# Nanobody substitutions against SKP1-like protein 7

The target is SKP1-like protein 7 from *Arabidopsis thaliana*.

Target sequence: MSTKKIMLKSSDGKMFEIEEETARQCQTIAHMIEAECTDNVIPVSNVTSEILEMVIEYCNKHHVDAANPCSDEDLKKWDKEFMEKDQYTIFHLMNAAYDLHIKSLLALAYQTVADMVNDNKWAFE

Starting nanobody, numbered sequentially rather than by an antibody scheme: QLQLVESGGGLVQAGGSMRLSCAASRNINDYLLGWHRQAPGKQRELVAKILAIVRNYADSVKGRFTISRDNTKNTVYLQMNSLKVEDTAVYYCAAKSLKTGRSYWGQGTQVTVSS

This is the structural model for those sequences.
């Protein structure tokens, strides 16, 4: 009834079912839903299944439900732990957030990349 | 193996401008890219680095130098403006793989700034 689902298709062909309300956090996907794409399968052609799974995990955690609100402090702690990934993964999460227009994830990933670039320990050998 | 080839160096008068190019032998989209320089009798120092759109510069070149890249050409650039005699050095292109952590270096290009 209020739990309409859509299917996302990764660049490597894997299918993910998510709630439409969660998917609308992505401006690109929201536009495709508004245009009434006919088969409810939304291709995410520049994002691999591994990265898309992480994007969906982020969006599910950040979906605000009036019945089950998450405190700002709990969410900040979760975000910090979510960013505990290798440099390659963070880079691709940032690109995916940019392509999908997920502003909050892009800001989080961008800050993590900026910290890595500004770290003197991350040097050329 | 990633190969890096610098070009664009040469002689320029103080206050002038010069653009260095570094051509990579393969896609560099997921590499940390940078420029280093080594002046006579000094240690090699970082000049600038870039990952995606995030840039970082040495204090001595901020506001004068700009690092950029063109992923469609597998090329990274260093635009150097308001050049000083102190900028005289061999400039090296470097790339670090985000996936493996391995670094690759070019052979260098000489930049000489005369007063």
């Amino acid at each position: 009834m209020s739990t309409k689902k859509i299917m996302l298709k990764s660049s490597d062909g894997k299918m993910f079912e998510i709630e439409e309300e969660t998917a609308r956090q992505c401006q690109t996907i929201a536009h495709m839903i508004e245009a009434e794409c006919t088969d409810n399968v939304i291709p995410v052609s520049n994002v691999t299944s591994e990265i898309l799974e992480m994007v969906i995990e982020y969006c599910n955690k950040h979906h605000v439900d009036a019945a089950n609100p998450c405190s700002d402090e709990d969410l900040k702690k979760w975000d910090k732990e979510f960013m505990e990934k290798d440099q390659y993964t963070i880079f691709h999460l940032m690109n995916a957030a940019y392509d999908l227009h997920i502003k909050s994830l892009l800001a989080l990933a961008y800050q993590t990349v900026a910290d890595m670039v500004n770290d003197n320990k991350w040097a050329f050998e | 193996q990633l190969q890096l080839v610098e070009s664009g160096g040469g002689l320029v008068q103080a206050g002038g401008s010069m653009r260095l190019s570094c051509a990579a032998s393969r896609n560099i989209n997921d590499y940390l890219l940078g420029w280093h320089r080594q002046a006579p009798g000094k240690q090699r120092e970082l000049v600038a680095k870039i990952l995606a759109i995030v840039r970082n510069y040495a204090d001595s070149v901020k506001g004068r130098f700009t690092i950029s890249r063109d992923n469609t050409k597998n090329t990274v650039y260093l635009q150097m403006n308001s050049l000083k005699v102190e900028d005289t050095a061999v400039y090296y292109c470097a790339a670090k793989s985000l996936k493996t952590g391995r670094s690759y270096w070019g052979q260098g290009t000489q930049v000489t700034v005369s007063s």

All structures and binding effects described here are computed predictions, and none has been measured.

## Variant 1

In the starting binder, which is the first reference, N29 in CDR1 grazes target F91, while V54 in CDR2 rests against target Y110, V113, A114 and V117. What does N29->E/V54->I do?

Result: The pair is predicted to be harmless, and the reference, which only an improvement replaces, stays. Both new side chains keep the same partners, so the hydrophobic patch appears to have room for isoleucine.

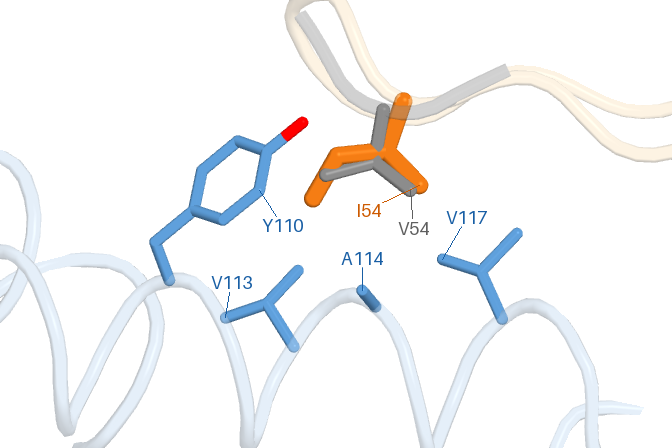
V54->I beside target Y110, V113, A114 and V117, with the old side chain gray, the new one orange and target residues blue. Dashes in these pictures mark polar contacts in a single prediction; the text follows the consensus of the predictions, so the two can differ.

## Variant 2

In the binder's CDR3, L98 contacts target Y88, F91 and W122, and K99 leans on Y88. How does L98->V/K99->H fare?

Result: Predicted affinity is about the same, and the reference stands. The shorter V98 loses target F91, while H99 retains Y88. Contacts gained elsewhere, including binder L46 with target F124, may compensate.

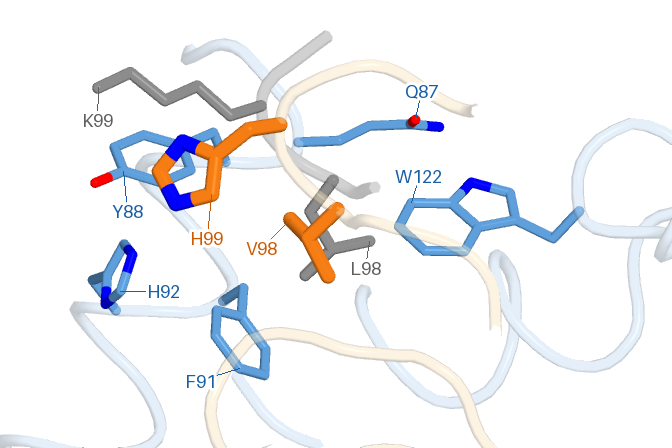
L98->V/K99->H with target Q87, Y88, F91, H92 and W122.

## Variant 3

Binder V54 sits on the target's helical patch from Y110 to V117, and binder G101 in CDR3 has no steady partner. What follows from V54->I/G101->Q?

Result: Predicted affinity increases greatly, and this becomes the reference. I54 keeps the same neighbors, and Q101 brushes target Q87, W122 and E125. Such light contacts hardly explain the gain. Replacing a flexible glycine may steady CDR3, but neither substitution is tested alone.

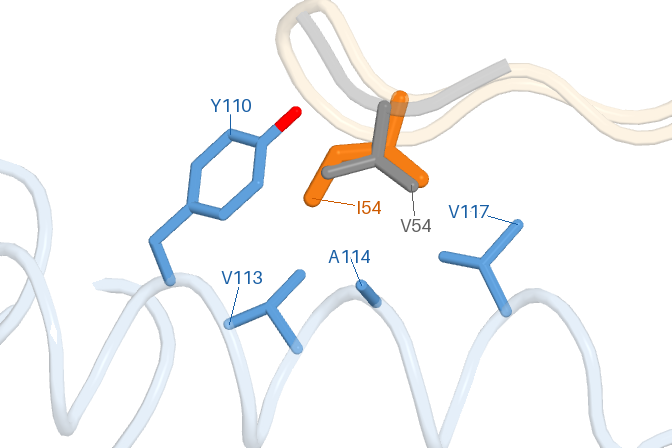
V54->I against target Y110, V113, A114 and V117.

## Variant 4

Binder N29 lightly touches target F91, and R55 in CDR2 only skims target V117 and N118. What is the effect of N29->E/R55->P?

Result: The variant is predicted to bind far more weakly and is dropped. Contacts change little, with E29 now also grazing target N95. Because variant 1 tolerates E29, proline is the likelier cause: it restricts the backbone and removes an amide hydrogen, which could distort CDR2.

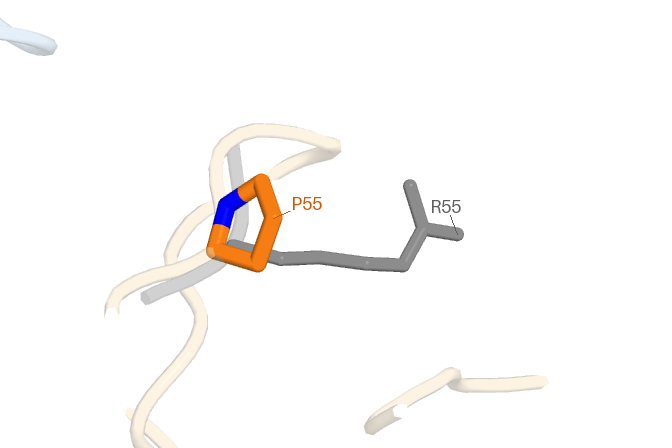
R55->P, with no target residue near enough to be drawn.

## Variant 5

Binder I53 in CDR2 lies against target Y110, and binder N29 is at the fringe of target F91. How does N29->E/I53->D compare with the reference?

Result: The pair is predicted to be helpful and is carried forward. D53 stays against target Y110 and adds a hydrogen bond to it, while binder D30 gains one to target H92. A carboxylate suits the tyrosine hydroxyl, which plausibly explains the gain, though E29 may contribute.

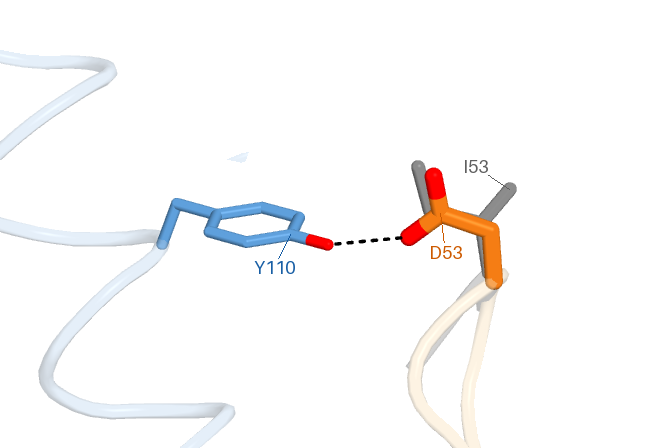
I53->D next to target Y110.

## Variant 6

Binder D30 in CDR1 hydrogen-bonds to target H92. Binder N56 in CDR2 touches target V117 and hydrogen-bonds to N118. What happens with D30->E/N56->Y?

Result: The predicted effect is neutral, so the reference holds. E30 keeps its bond and adds packing against target Y88 and H92. Y56 leaves target V117, rests on N118 and bonds to N120 instead. These gains and losses may cancel.

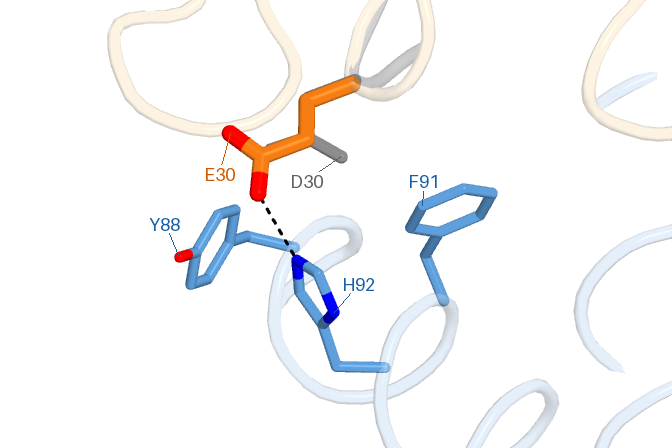
D30->E with target Y88, F91 and H92.

## Variant 7

Binder R55 makes only glancing contact with target V117 and N118, whereas binder N56 rests on the first and bonds to the second. What does R55->A/N56->Y change?

Result: The substitutions are predicted to be harmless but are not kept. A55 just reaches target V117, and Y56 lies on N118 without a hydrogen bond. The long arginine side chain seems dispensable, supporting a backbone explanation for variant 4.

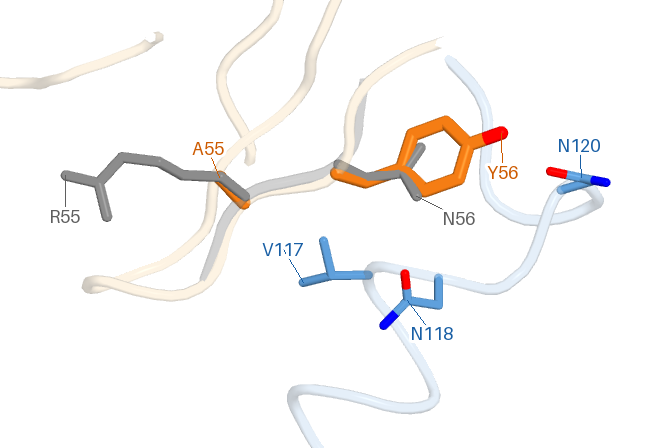
R55->A/N56->Y near target V117, N118 and N120.

## Variant 8

Binder L33 in CDR1 scarcely reaches target F124, and binder N56 engages target V117 and N118. Where does L33->M/N56->Y stand?

Result: Predicted affinity decreases, and the reference remains. M33 is still peripheral, and Y56 bonds to target N120 in place of N118. Packing is lost between binder D53 and target Y110, and between binder L46 and target F124. Since Y56 is tolerated in other pairs, the combination may be responsible.

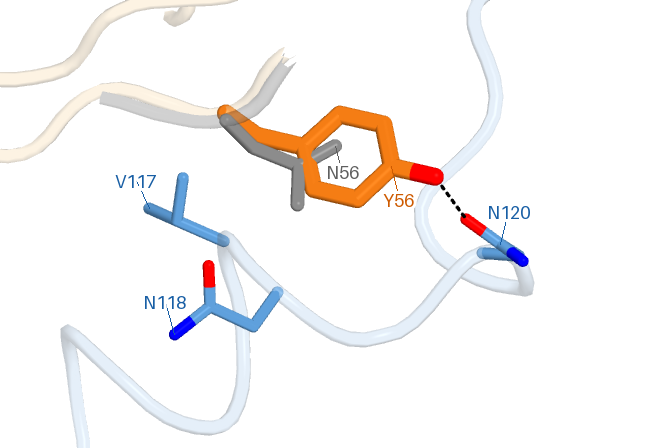
N56->Y with target V117, N118 and N120.

## Variant 9

Binder D30 bonds to target H92, while binder L33 grazes target F124. What comes of D30->E/L33->M?

Result: Predicted binding is essentially unchanged, and neither substitution is adopted. E30 again keeps the bond and lies against target Y88 and H92, while M33 gains no partner. Methionine is tolerated here, so it seems unlikely to explain variant 8 by itself.

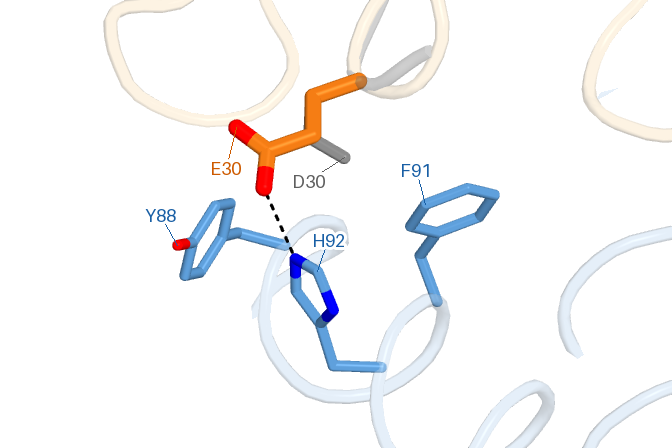
D30->E beside target Y88, F91 and H92.

## Variant 10

Binder N56 contacts target V117 and bonds to N118, and binder K99 rests on target Y88. How do the two aromatic rings of N56->W/K99->F perform?

Result: The pair is predicted to be harmful and is discarded. W56 touches target N118 without bonding, and F99 simply retains Y88. Binder K49 loses its contact with target F124 and its bonds to the backbone of D119 and W122, so the added bulk may disturb that network.

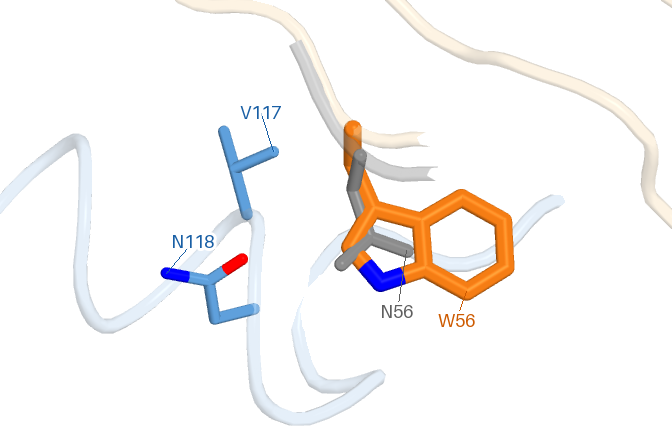
N56->W near target V117 and N118.

## Variant 11

Binder K49 in CDR2 hydrogen-bonds to the target backbone at V117, D119 and W122, and lies against V117 and F124. Binder Q101 brushes target Q87 and W122. What does K49->Y/Q101->L do?

Result: The predicted effect is strongly negative, and the reference stays. The pose shifts: Y49 bonds to target N118 and the A114 backbone, while L101 meets target F91 and W122. Binder L32 loses target W122, and binder L51 loses target F91. Tyrosine probably cannot replace a lysine ammonium group that gathers three backbone carbonyls, though L101 may share the blame.

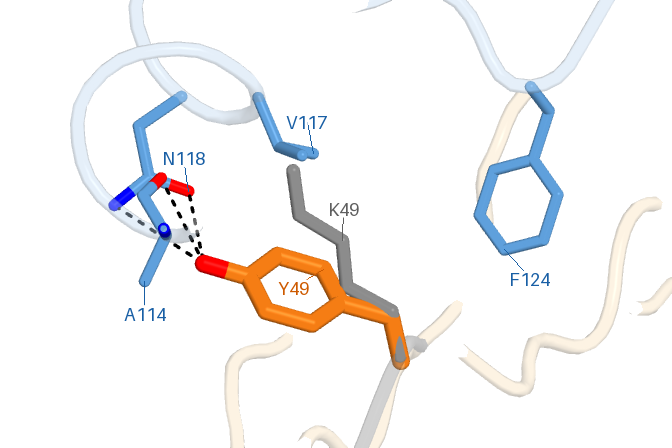
K49->Y with target A114, V117, N118 and F124, the old binder laid onto the new pose.

## Variant 12

Binder D53 touches and hydrogen-bonds to target Y110, and binder Q101 skims target Q87 and W122. How does D53->F/Q101->Y fare?

Result: Predicted affinity decreases sharply, and the variant is set aside. F53 spreads over target M94, Y98, L106 and Y110, and Y101 rests on target W122. However, the Y110 bond disappears, as do two backbone bonds made by binder K49 and the bond from binder D30 to target H92. Extra hydrophobic contact apparently fails to repay these losses.

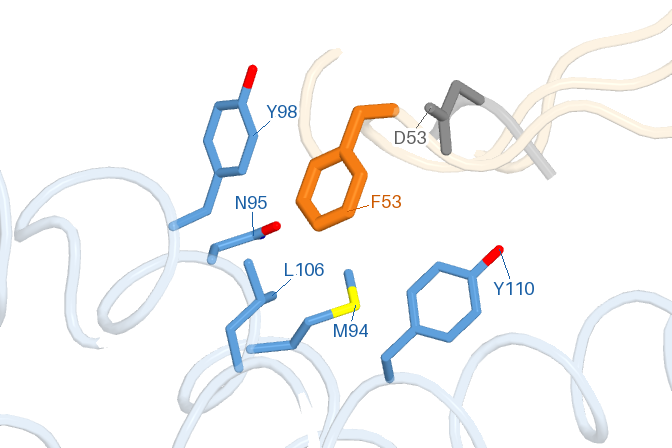
D53->F among target M94, N95, Y98, L106 and Y110.

## Variant 13

Binder D53 bonds to target Y110, and binder K99 leans on target Y88. What happens when D53->I/K99->L removes both charges?

Result: This design is predicted to bind more weakly and is not retained. Both side chains keep their partners, but isoleucine cannot hydrogen-bond to target Y110. Together with variants 5 and 12, this suggests that the bond matters, although L99 could also carry a cost.

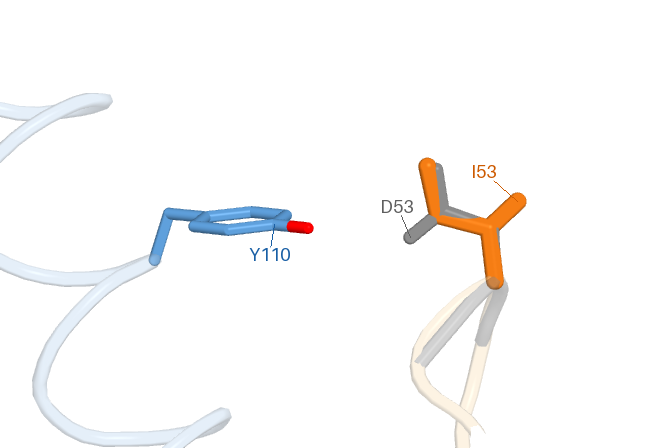
D53->I next to target Y110.

## Variant 14

Binder N56 touches target V117 and bonds to N118. Binder S103 in CDR3 contacts target E125 and bonds to its backbone. What is the effect of N56->D/S103->A?

Result: The predicted effect is slightly negative, leaving the reference in place. D56 rests on target N118 and A103 on target F124, with both hydrogen bonds gone. The bond from binder D30 to target H92 also disappears. The small penalty suggests that none of these bonds is essential.

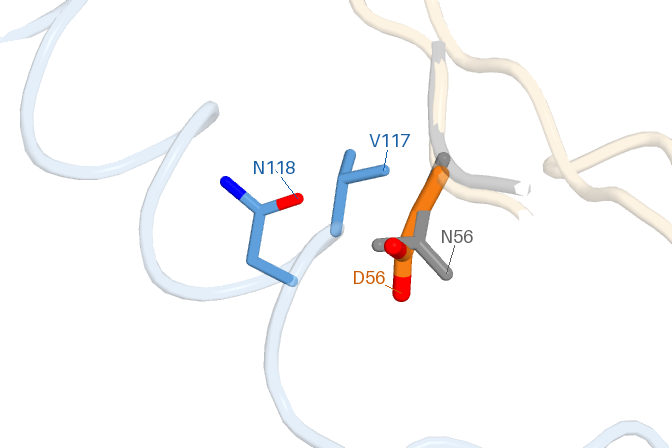
N56->D beside target V117 and N118.

## Variant 15

Binder E29 grazes target F91 and N95, and binder L33 is at the edge of target F124. How does E29->Y/L33->M compare?

Result: The pair is predicted to be harmless, and the reference is unchanged. Y29 settles against target F91 and H92 and bonds to N95, while M33 stays marginal. Binder D30 loses its bond to target H92, perhaps offsetting the new contacts.

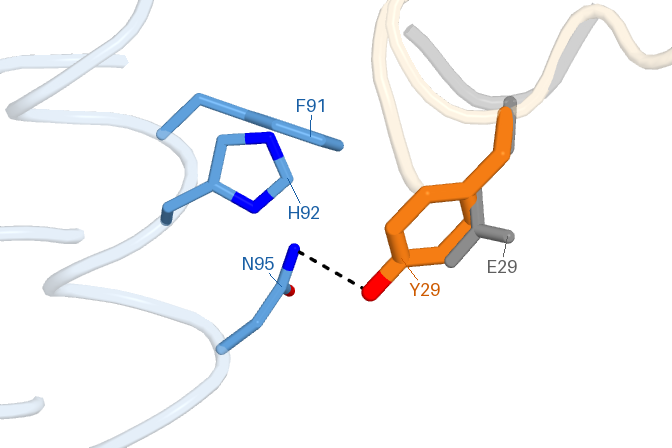
E29->Y with target F91, H92 and N95.

## Variant 16

Binder D30 hydrogen-bonds to target H92, and binder R55 lightly touches target V117 and N118. What follows from D30->E/R55->A?

Result: Predicted affinity increases slightly, making this the reference. E30 keeps the bond and also packs against target H92, perhaps through its longer reach, while A55 remains peripheral. Each substitution appears earlier in a neutral pair, so the small gain cannot be assigned to either.

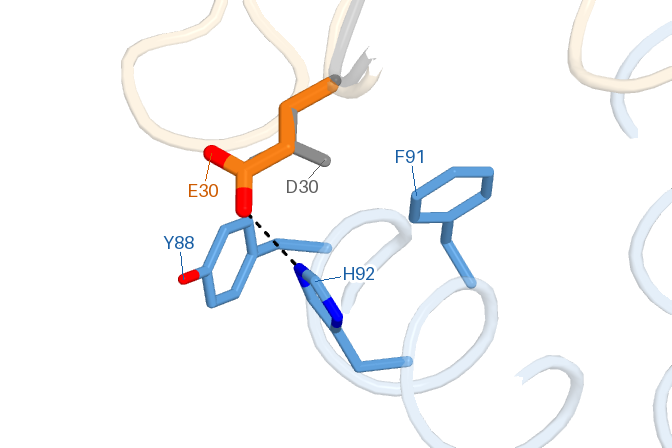
D30->E near target Y88, F91 and H92.

## Variant 17

Binder L32 in CDR1 lies against target W122 and F124, and A95 in CDR3 just reaches F124. What does L32->W/A95->M do?

Result: Predicted affinity stays level, and the pair is not adopted. W32 adds contacts with target Q87, M116 and V117, including a hydrogen bond to Q87, while M95 stays marginal. Binder L51 loses target V117 and W122, so tryptophan may merely take over surface that is already covered.

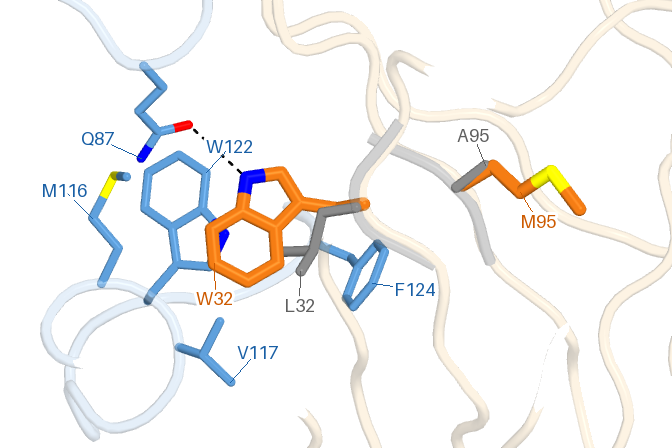
L32->W/A95->M with target Q87, M116, V117, W122 and F124.

## What this target wants from a binder

The best design is variant 16, which is predicted to bind far more tightly than the start and has a confidently modelled interface. It carries N29->E/D30->E/I53->D/V54->I/R55->A/G101->Q.

Final sequence: QLQLVESGGGLVQAGGSMRLSCAASRNIEEYLLGWHRQAPGKQRELVAKILADIANYADSVKGRFTISRDNTKNTVYLQMNSLKVEDTAVYYCAAKSLKTQRSYWGQGTQVTVSS

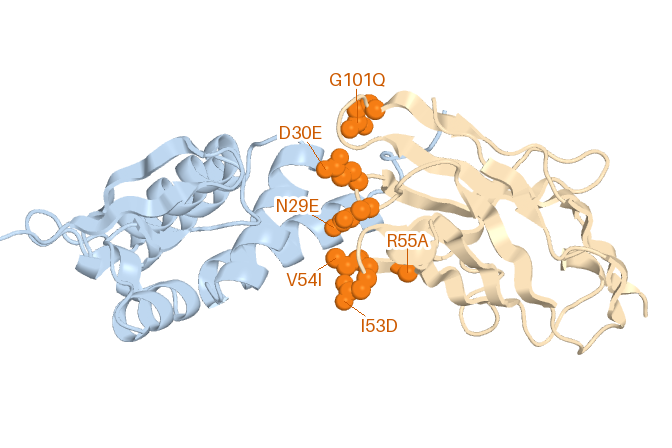
The whole final complex, with the target pale blue, the binder pale orange and side chains that differ from the start as orange spheres.

The predictions favor a hydrophobic center built from moderately sized side chains. Binder L32, L51 and L98 together cover target Y88, F91, W122 and F124, and binder I54 fits the helical patch from Y110 to V117. Binder H36, L46, A94, K96 and W105 also surround target F124, although no variant tests them.

Around that center, the predictions favor well-placed polar groups on the binder: lysine at 49 for the target backbone, aspartate at 53 for target Y110, an acidic residue at 30 for target H92, and glutamine at 101, which bonds to target W122 in the final model. Binder N56 and S103 appear to give smaller support, while positions 29 and 33 allow some variety.

Judging from paired substitutions, the predictions disfavor proline at binder position 55, tyrosine at 49, tryptophan at 56, and hydrophobic or aromatic replacements at 53 and 101. Leucine and phenylalanine at 99 are also suspect. Above all, they favor preserving the hydrogen bonds of binder K49 and D53 over adding bulk to reach more of the target.